A nanobody and its variants against a phage head completion protein

The starting design was a 115-residue nanobody that sat against strands and loops of a phage head completion protein from Streptomycetaceae, making contact mainly through its third binding loop, CDR3. All structures and outcomes here were computed, and none has been checked by experiment.

Target sequence: MPRHFTDFVEVYRAEIVADAYTKKRDWDDAVKVWAGSASVQPASTTEADSQERETTDIHITVFLPPTANVDSTDRLVVDGITYEVRSEPRIWRQGSLAHIYLRARRVRR

Starting design: QLQLVESGGGLVQAGGSMRLSCAASRNINLPSMGWHRQAPGKQRELVAKIRDGITEYADSVKGRFTISRDNTKNTVYLQMNSLKVEDTAVYYCAATGLISFRDYWGQGTQVTVSS

Residues are numbered sequentially along each chain, without an antibody numbering scheme. In the binder's CDR3, L98 rested on target V77 and I99 on target Y12 and W27, and they made backbone hydrogen bonds to T82 and R75, respectively. Binder S100 also touched W27, while F101 lay across target V107, R108 and R109. Binder R102 and Y104 engaged target D28, and D103 formed a salt bridge with R109. From CDR1, R26 paired with target D29.

When F101→G was introduced into the starting design, predicted binding improved. Without the aromatic ring, the glycine made a backbone hydrogen bond to target R108, which also gained packing from binder T96 and a salt bridge from D103. Binder S100 left target W27. The rigid ring may have fitted this end of the target awkwardly. This variant became the running best.

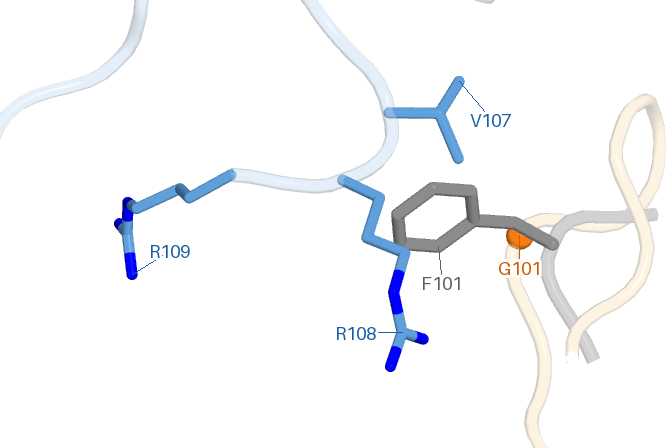
F101→G beside target V107, R108 and R109, with the old side chain in gray, the new residue in orange and target residues in blue. Only one of the repeated predictions is pictured each time, with dashes for its possible hydrogen bonds; only those that persist from model to model count as bonds in the text.

Following L98→V, predicted affinity decreased sharply relative to the running best. The leucine had covered target V77 while hydrogen bonding through the backbone to T82, and the variant could not be placed reliably. Valine is also hydrophobic, but it is shorter and branches nearer the backbone, so reach or shape probably mattered. Leucine stayed.

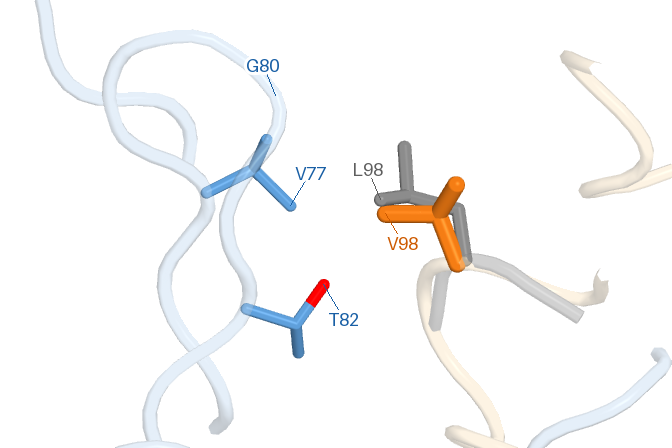
L98→V near target V77, G80 and T82.

In the S100→G variant, modelled recognition of the target was much poorer. The serine had made a backbone hydrogen bond to target R75, and no dependable pose emerged without it. Glycine can form such bonds too, so the cost may have come from a floppier CDR3 or the missing hydroxyl. The mutation was dropped.

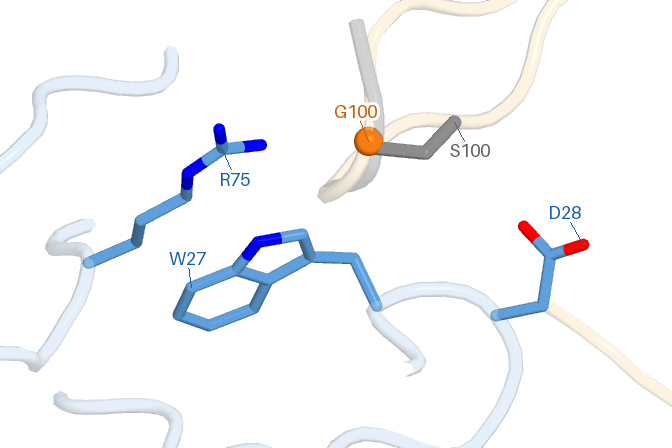
S100→G near target W27, D28 and R75.

When it came to R51→P, predicted binding stayed about where it was. Neither residue at this CDR2 position touched the target consistently, which probably explains why so drastic a substitution mattered little. The running best kept its arginine.

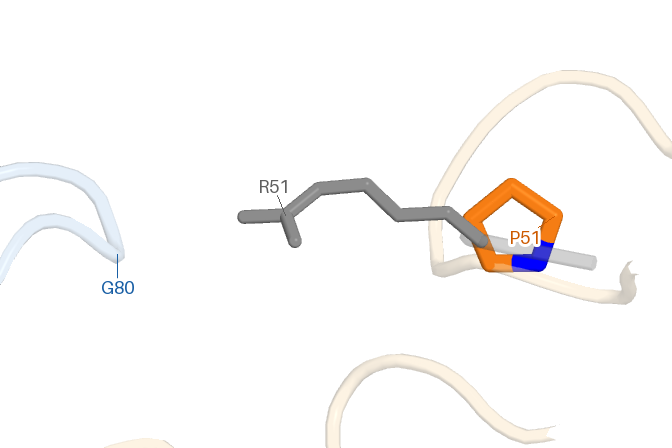
R51→P, shown with target G80.

With P31→L introduced in CDR1, computed affinity rose. The proline had made no lasting contact and the leucine only grazed target D28, but the binder shifted. Its L30 settled on target A30, I99 on R75 and S100 on W27, while its R26 lost the salt bridge to D29, T96 its packing on R108 and S100 its bond to R75. Removing proline's backbone constraint may have allowed this reseating. L31 was carried forward.

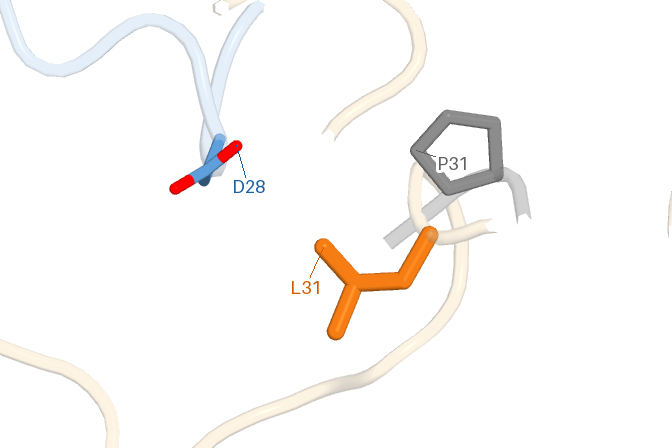
P31→L beside target D28, with the old binder laid onto the new pose.

The modelled interaction of the L30→M variant lost strength against the running best. Leucine had rested on target A30, whereas methionine lay against Y12, and binder R26 picked up target D28. A branched side chain may suit this target loop better than a long, flexible one. Methionine was not kept.

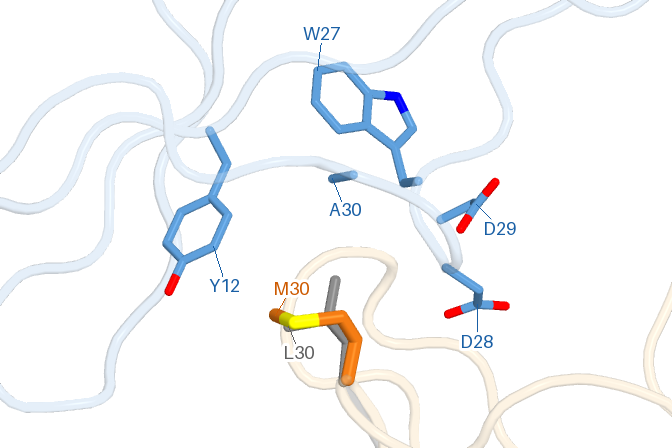
L30→M near target Y12 and the loop from W27 to A30.

When L31→N/Y104→L was introduced, predicted binding weakened greatly. Both original residues had met target D28, the leucine lightly and the CDR3 tyrosine through a hydrogen bond, and the variant had no trustworthy placement. A leucine side chain cannot hydrogen bond to aspartate, but the trial could not apportion the loss between the mutations. Neither was retained.

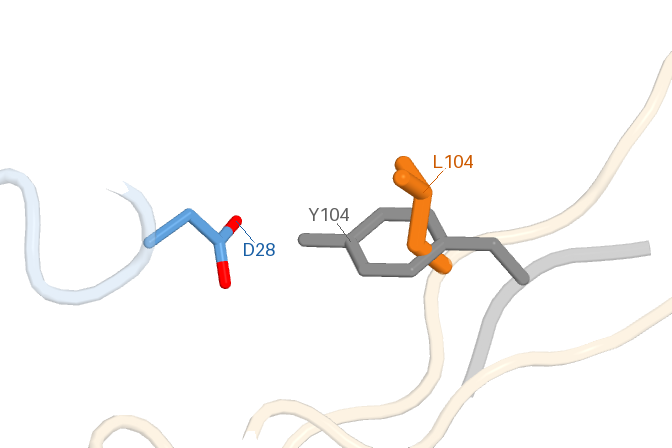
Y104→L beside target D28.

Following L30→I/R51→K, predicted affinity increased. Where leucine had touched only target A30, isoleucine spanned D28, D29 and A30. Binder R26 and L31 also packed against D28, and L98 against target V77. R51 had by now acquired a hydrogen bond to the backbone of target G80, which lysine gave up. The contacts suggested a snugger CDR1, although neither mutation was tested alone. Both entered the running best.

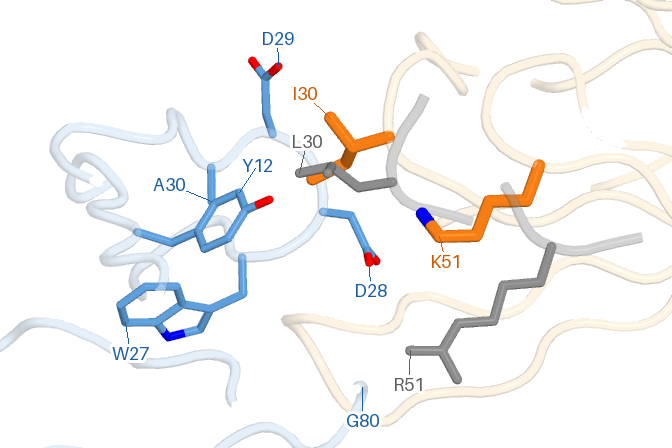
L30→I/R51→K with target Y12, G80 and the loop from W27 to A30.

In the S100→D variant, predicted recognition was far poorer. In the running best, serine lay against target W27 and hydrogen bonded to D28, while aspartate left the pose uncertain. A negative charge there would probably repel D28. Together with the glycine result, this pointed to a small, neutral, polar side chain, and serine remained.

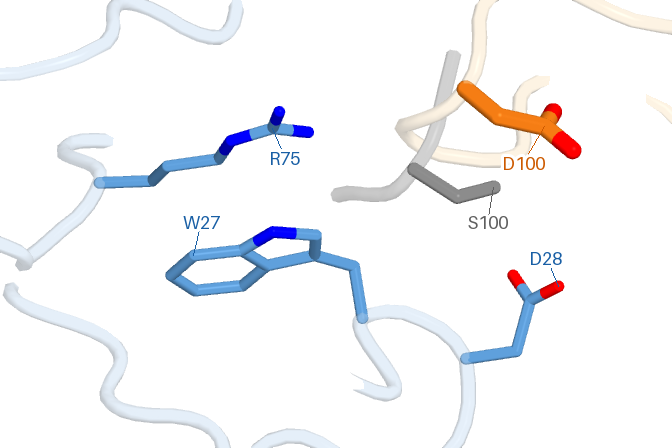
S100→D laid onto the earlier design's pose, near target W27, D28 and R75.

As for I99→E, modelled binding got much worse. Isoleucine had nestled among target Y12, W27 and R75, with a backbone hydrogen bond to R75, and the glutamate variant found no convincing position. Burying a charge against two aromatic rings probably cost more than the nearby arginine could repay. Isoleucine stayed.

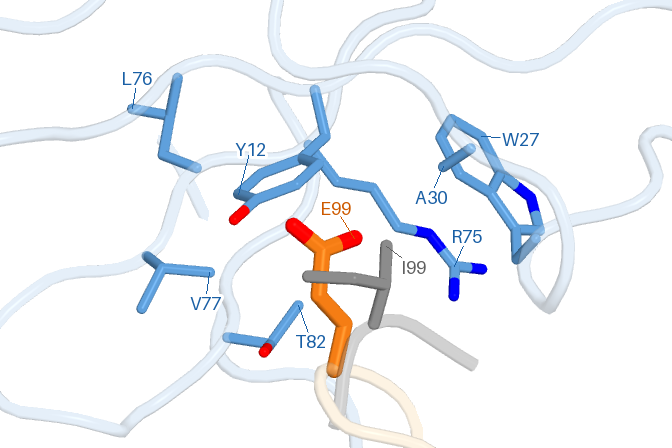
I99→E laid onto the earlier design's pose, among target residues including Y12, W27 and R75.

With R26→K introduced, predicted affinity fell steeply. Arginine had formed a salt bridge with target D26 and leaned on D28. Lysine paired with D29 instead, while binder N27 lost its hydrogen bond to D29 and I30 came away from D29 and A30. Positive charge alone seemed insufficient, perhaps because arginine's longer reach and broader tip kept CDR1 aligned with the acidic loop. The running best was unchanged.

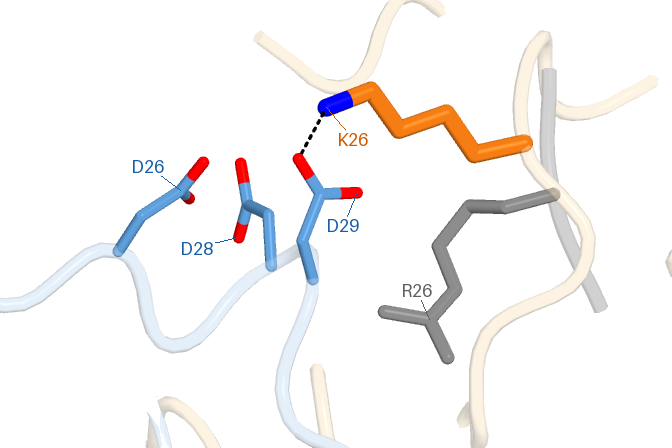
R26→K with target D26, D28 and D29, the old binder laid onto the new pose.

The computed interaction of the I99→Y/G101→Y variant lost a great deal of strength. Isoleucine had occupied the pocket at target Y12, W27 and R75, and glycine had skimmed V107, R108 and R109. With two tyrosines, no reliable complex emerged. Either ring could have crowded its site, and both were set aside.

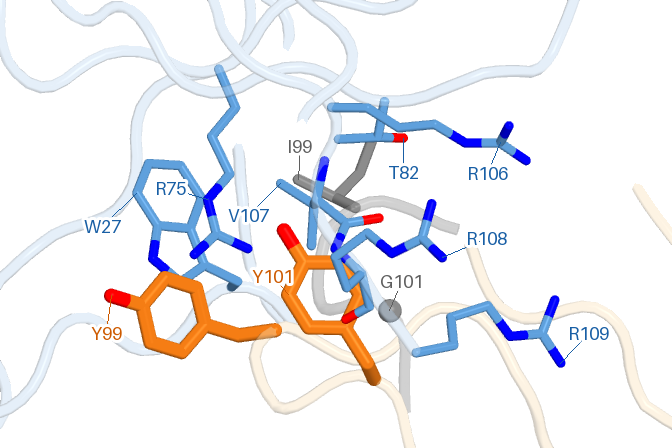
I99→Y/G101→Y laid onto the earlier design's pose, near target W27, R75, T82 and R106 to R109.

When L31→N/I99→L was introduced, predicted binding weakened severely. Asparagine left target D28 and only brushed G80 and R109. Leucine at 99 kept target Y12, W27 and the backbone bond, but no longer packed against R75. CDR1 also rearranged: R26 and I30 lost target D28 and N27 lost D29, while R26 paired with D29, I28 met D28 and N29 bonded to the backbone of A30. The replacement contacts apparently did not compensate, and neither mutation was kept.

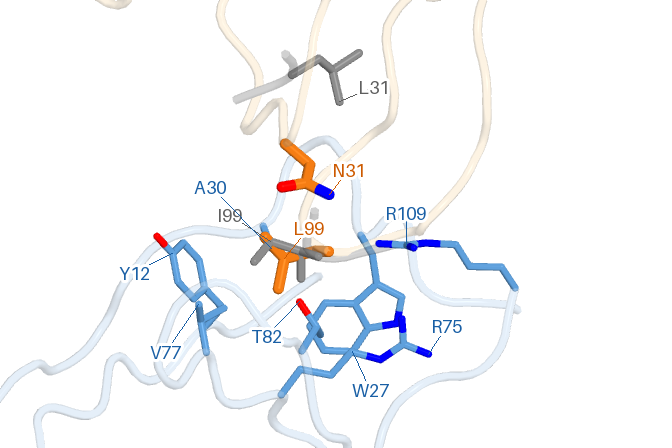
L31→N/I99→L among target residues including Y12, W27, R75 and R109.

Following D103→G, computed affinity decreased. The CDR3 aspartate had formed a salt bridge with target R109, and glycine made no persistent contact. Losing that charge pair was the simplest explanation, and D103 remained.

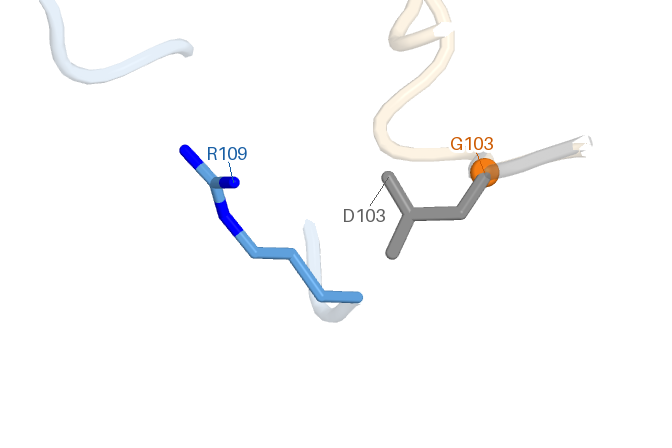
D103→G beside target R109.

In the I99→L variant, predicted recognition was poorer. Leucine again held target Y12, W27 and the backbone bond without packing against R75. Binder S100 lost W27, although L98 gained target G80. The pocket seemed sensitive even to where a side chain branches. The loss was smaller than with L31→N/I99→L, implying that asparagine had added harm in that pair. Isoleucine was retained.

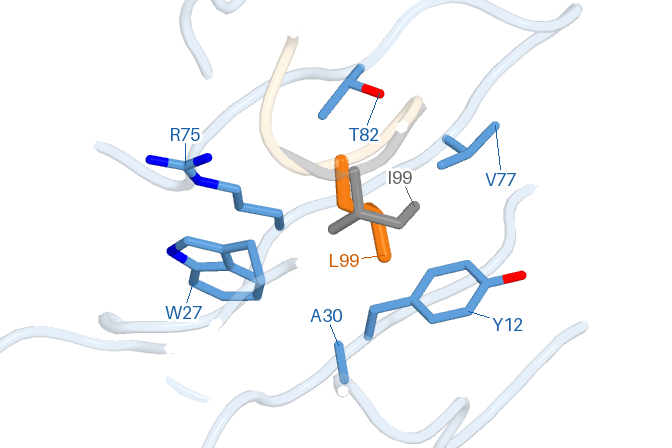
I99→L among target Y12, W27, A30, R75, V77 and T82.

When it came to I99→F, modelled binding got far worse. Isoleucine's fit against target Y12, W27 and R75 gave way to an unresolved pose. Phenylalanine is hydrophobic too, but its ring was probably too bulky for the space, and it was not adopted.

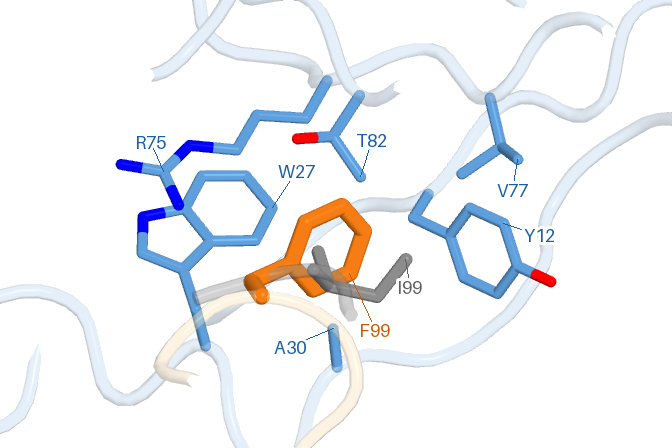
I99→F among target Y12, W27, A30, R75, V77 and T82.

With G101→Q introduced, predicted affinity rose. Glycine had only skimmed target V107, R108 and R109, whereas glutamine packed against T82, V107 and R109, and binder I99 gained target A30. Since glycine had itself outranked phenylalanine, filling the space was evidently not enough. A flexible, polar side chain may follow this partly charged surface better than a ring. Q101 was carried forward.

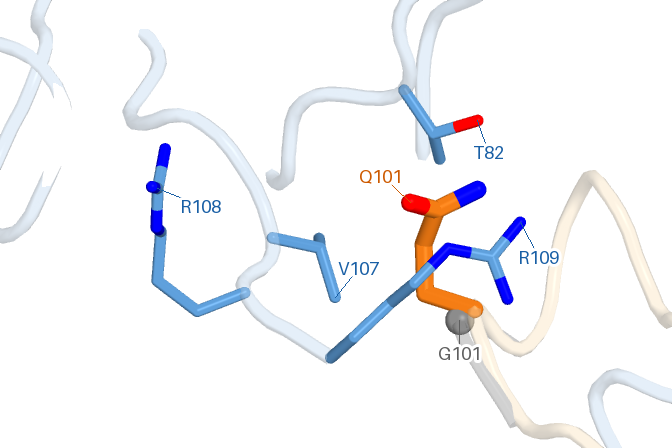
G101→Q beside target T82, V107, R108 and R109.

That variant was the best overall. It differed from the start by L30→I/P31→L/R51→K/F101→Q and was predicted to bind far better, with a confidently modelled interface. One possible strain remained, as binder R102 sat near the like-charged target K24.

Final design: QLQLVESGGGLVQAGGSMRLSCAASRNINILSMGWHRQAPGKQRELVAKIKDGITEYADSVKGRFTISRDNTKNTVYLQMNSLKVEDTAVYYCAATGLISQRDYWGQGTQVTVSS

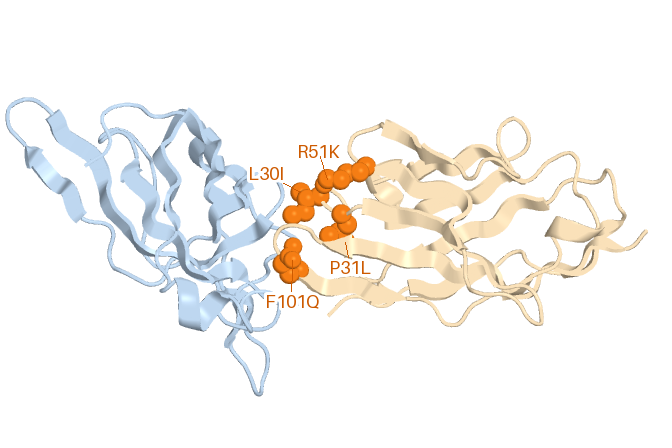
The whole final complex, with the target pale blue, the binder pale orange and side chains that differ from the start as orange spheres.

For this target, the predictions favor a CDR3 anchored by leucine at 98 and isoleucine at 99, covering target V77 and the Y12, W27 and R75 pocket, with backbone hydrogen bonds to T82 and R75. Around them, they favor a small, neutral serine at 100, a flexible, polar glutamine at 101 and an aspartate at 103 facing target R109. Binder Y104 hydrogen bonds to target D28, though it was never changed alone. In CDR1, they favor arginine at 26 and branched hydrophobic residues, I30 and L31, along the target's acidic loop from D26 to A30, while position 51 appears to matter little. They disfavor valine at 98, a charged, aromatic or differently branched residue at 99, glycine or aspartate at 100, phenylalanine at 101, glycine at 103, methionine at 30 and asparagine at 31. Even conservative swaps, such as lysine for R26, deserve caution, because the predicted interface seems to depend on side-chain shape as well as on charge and hydrophobicity.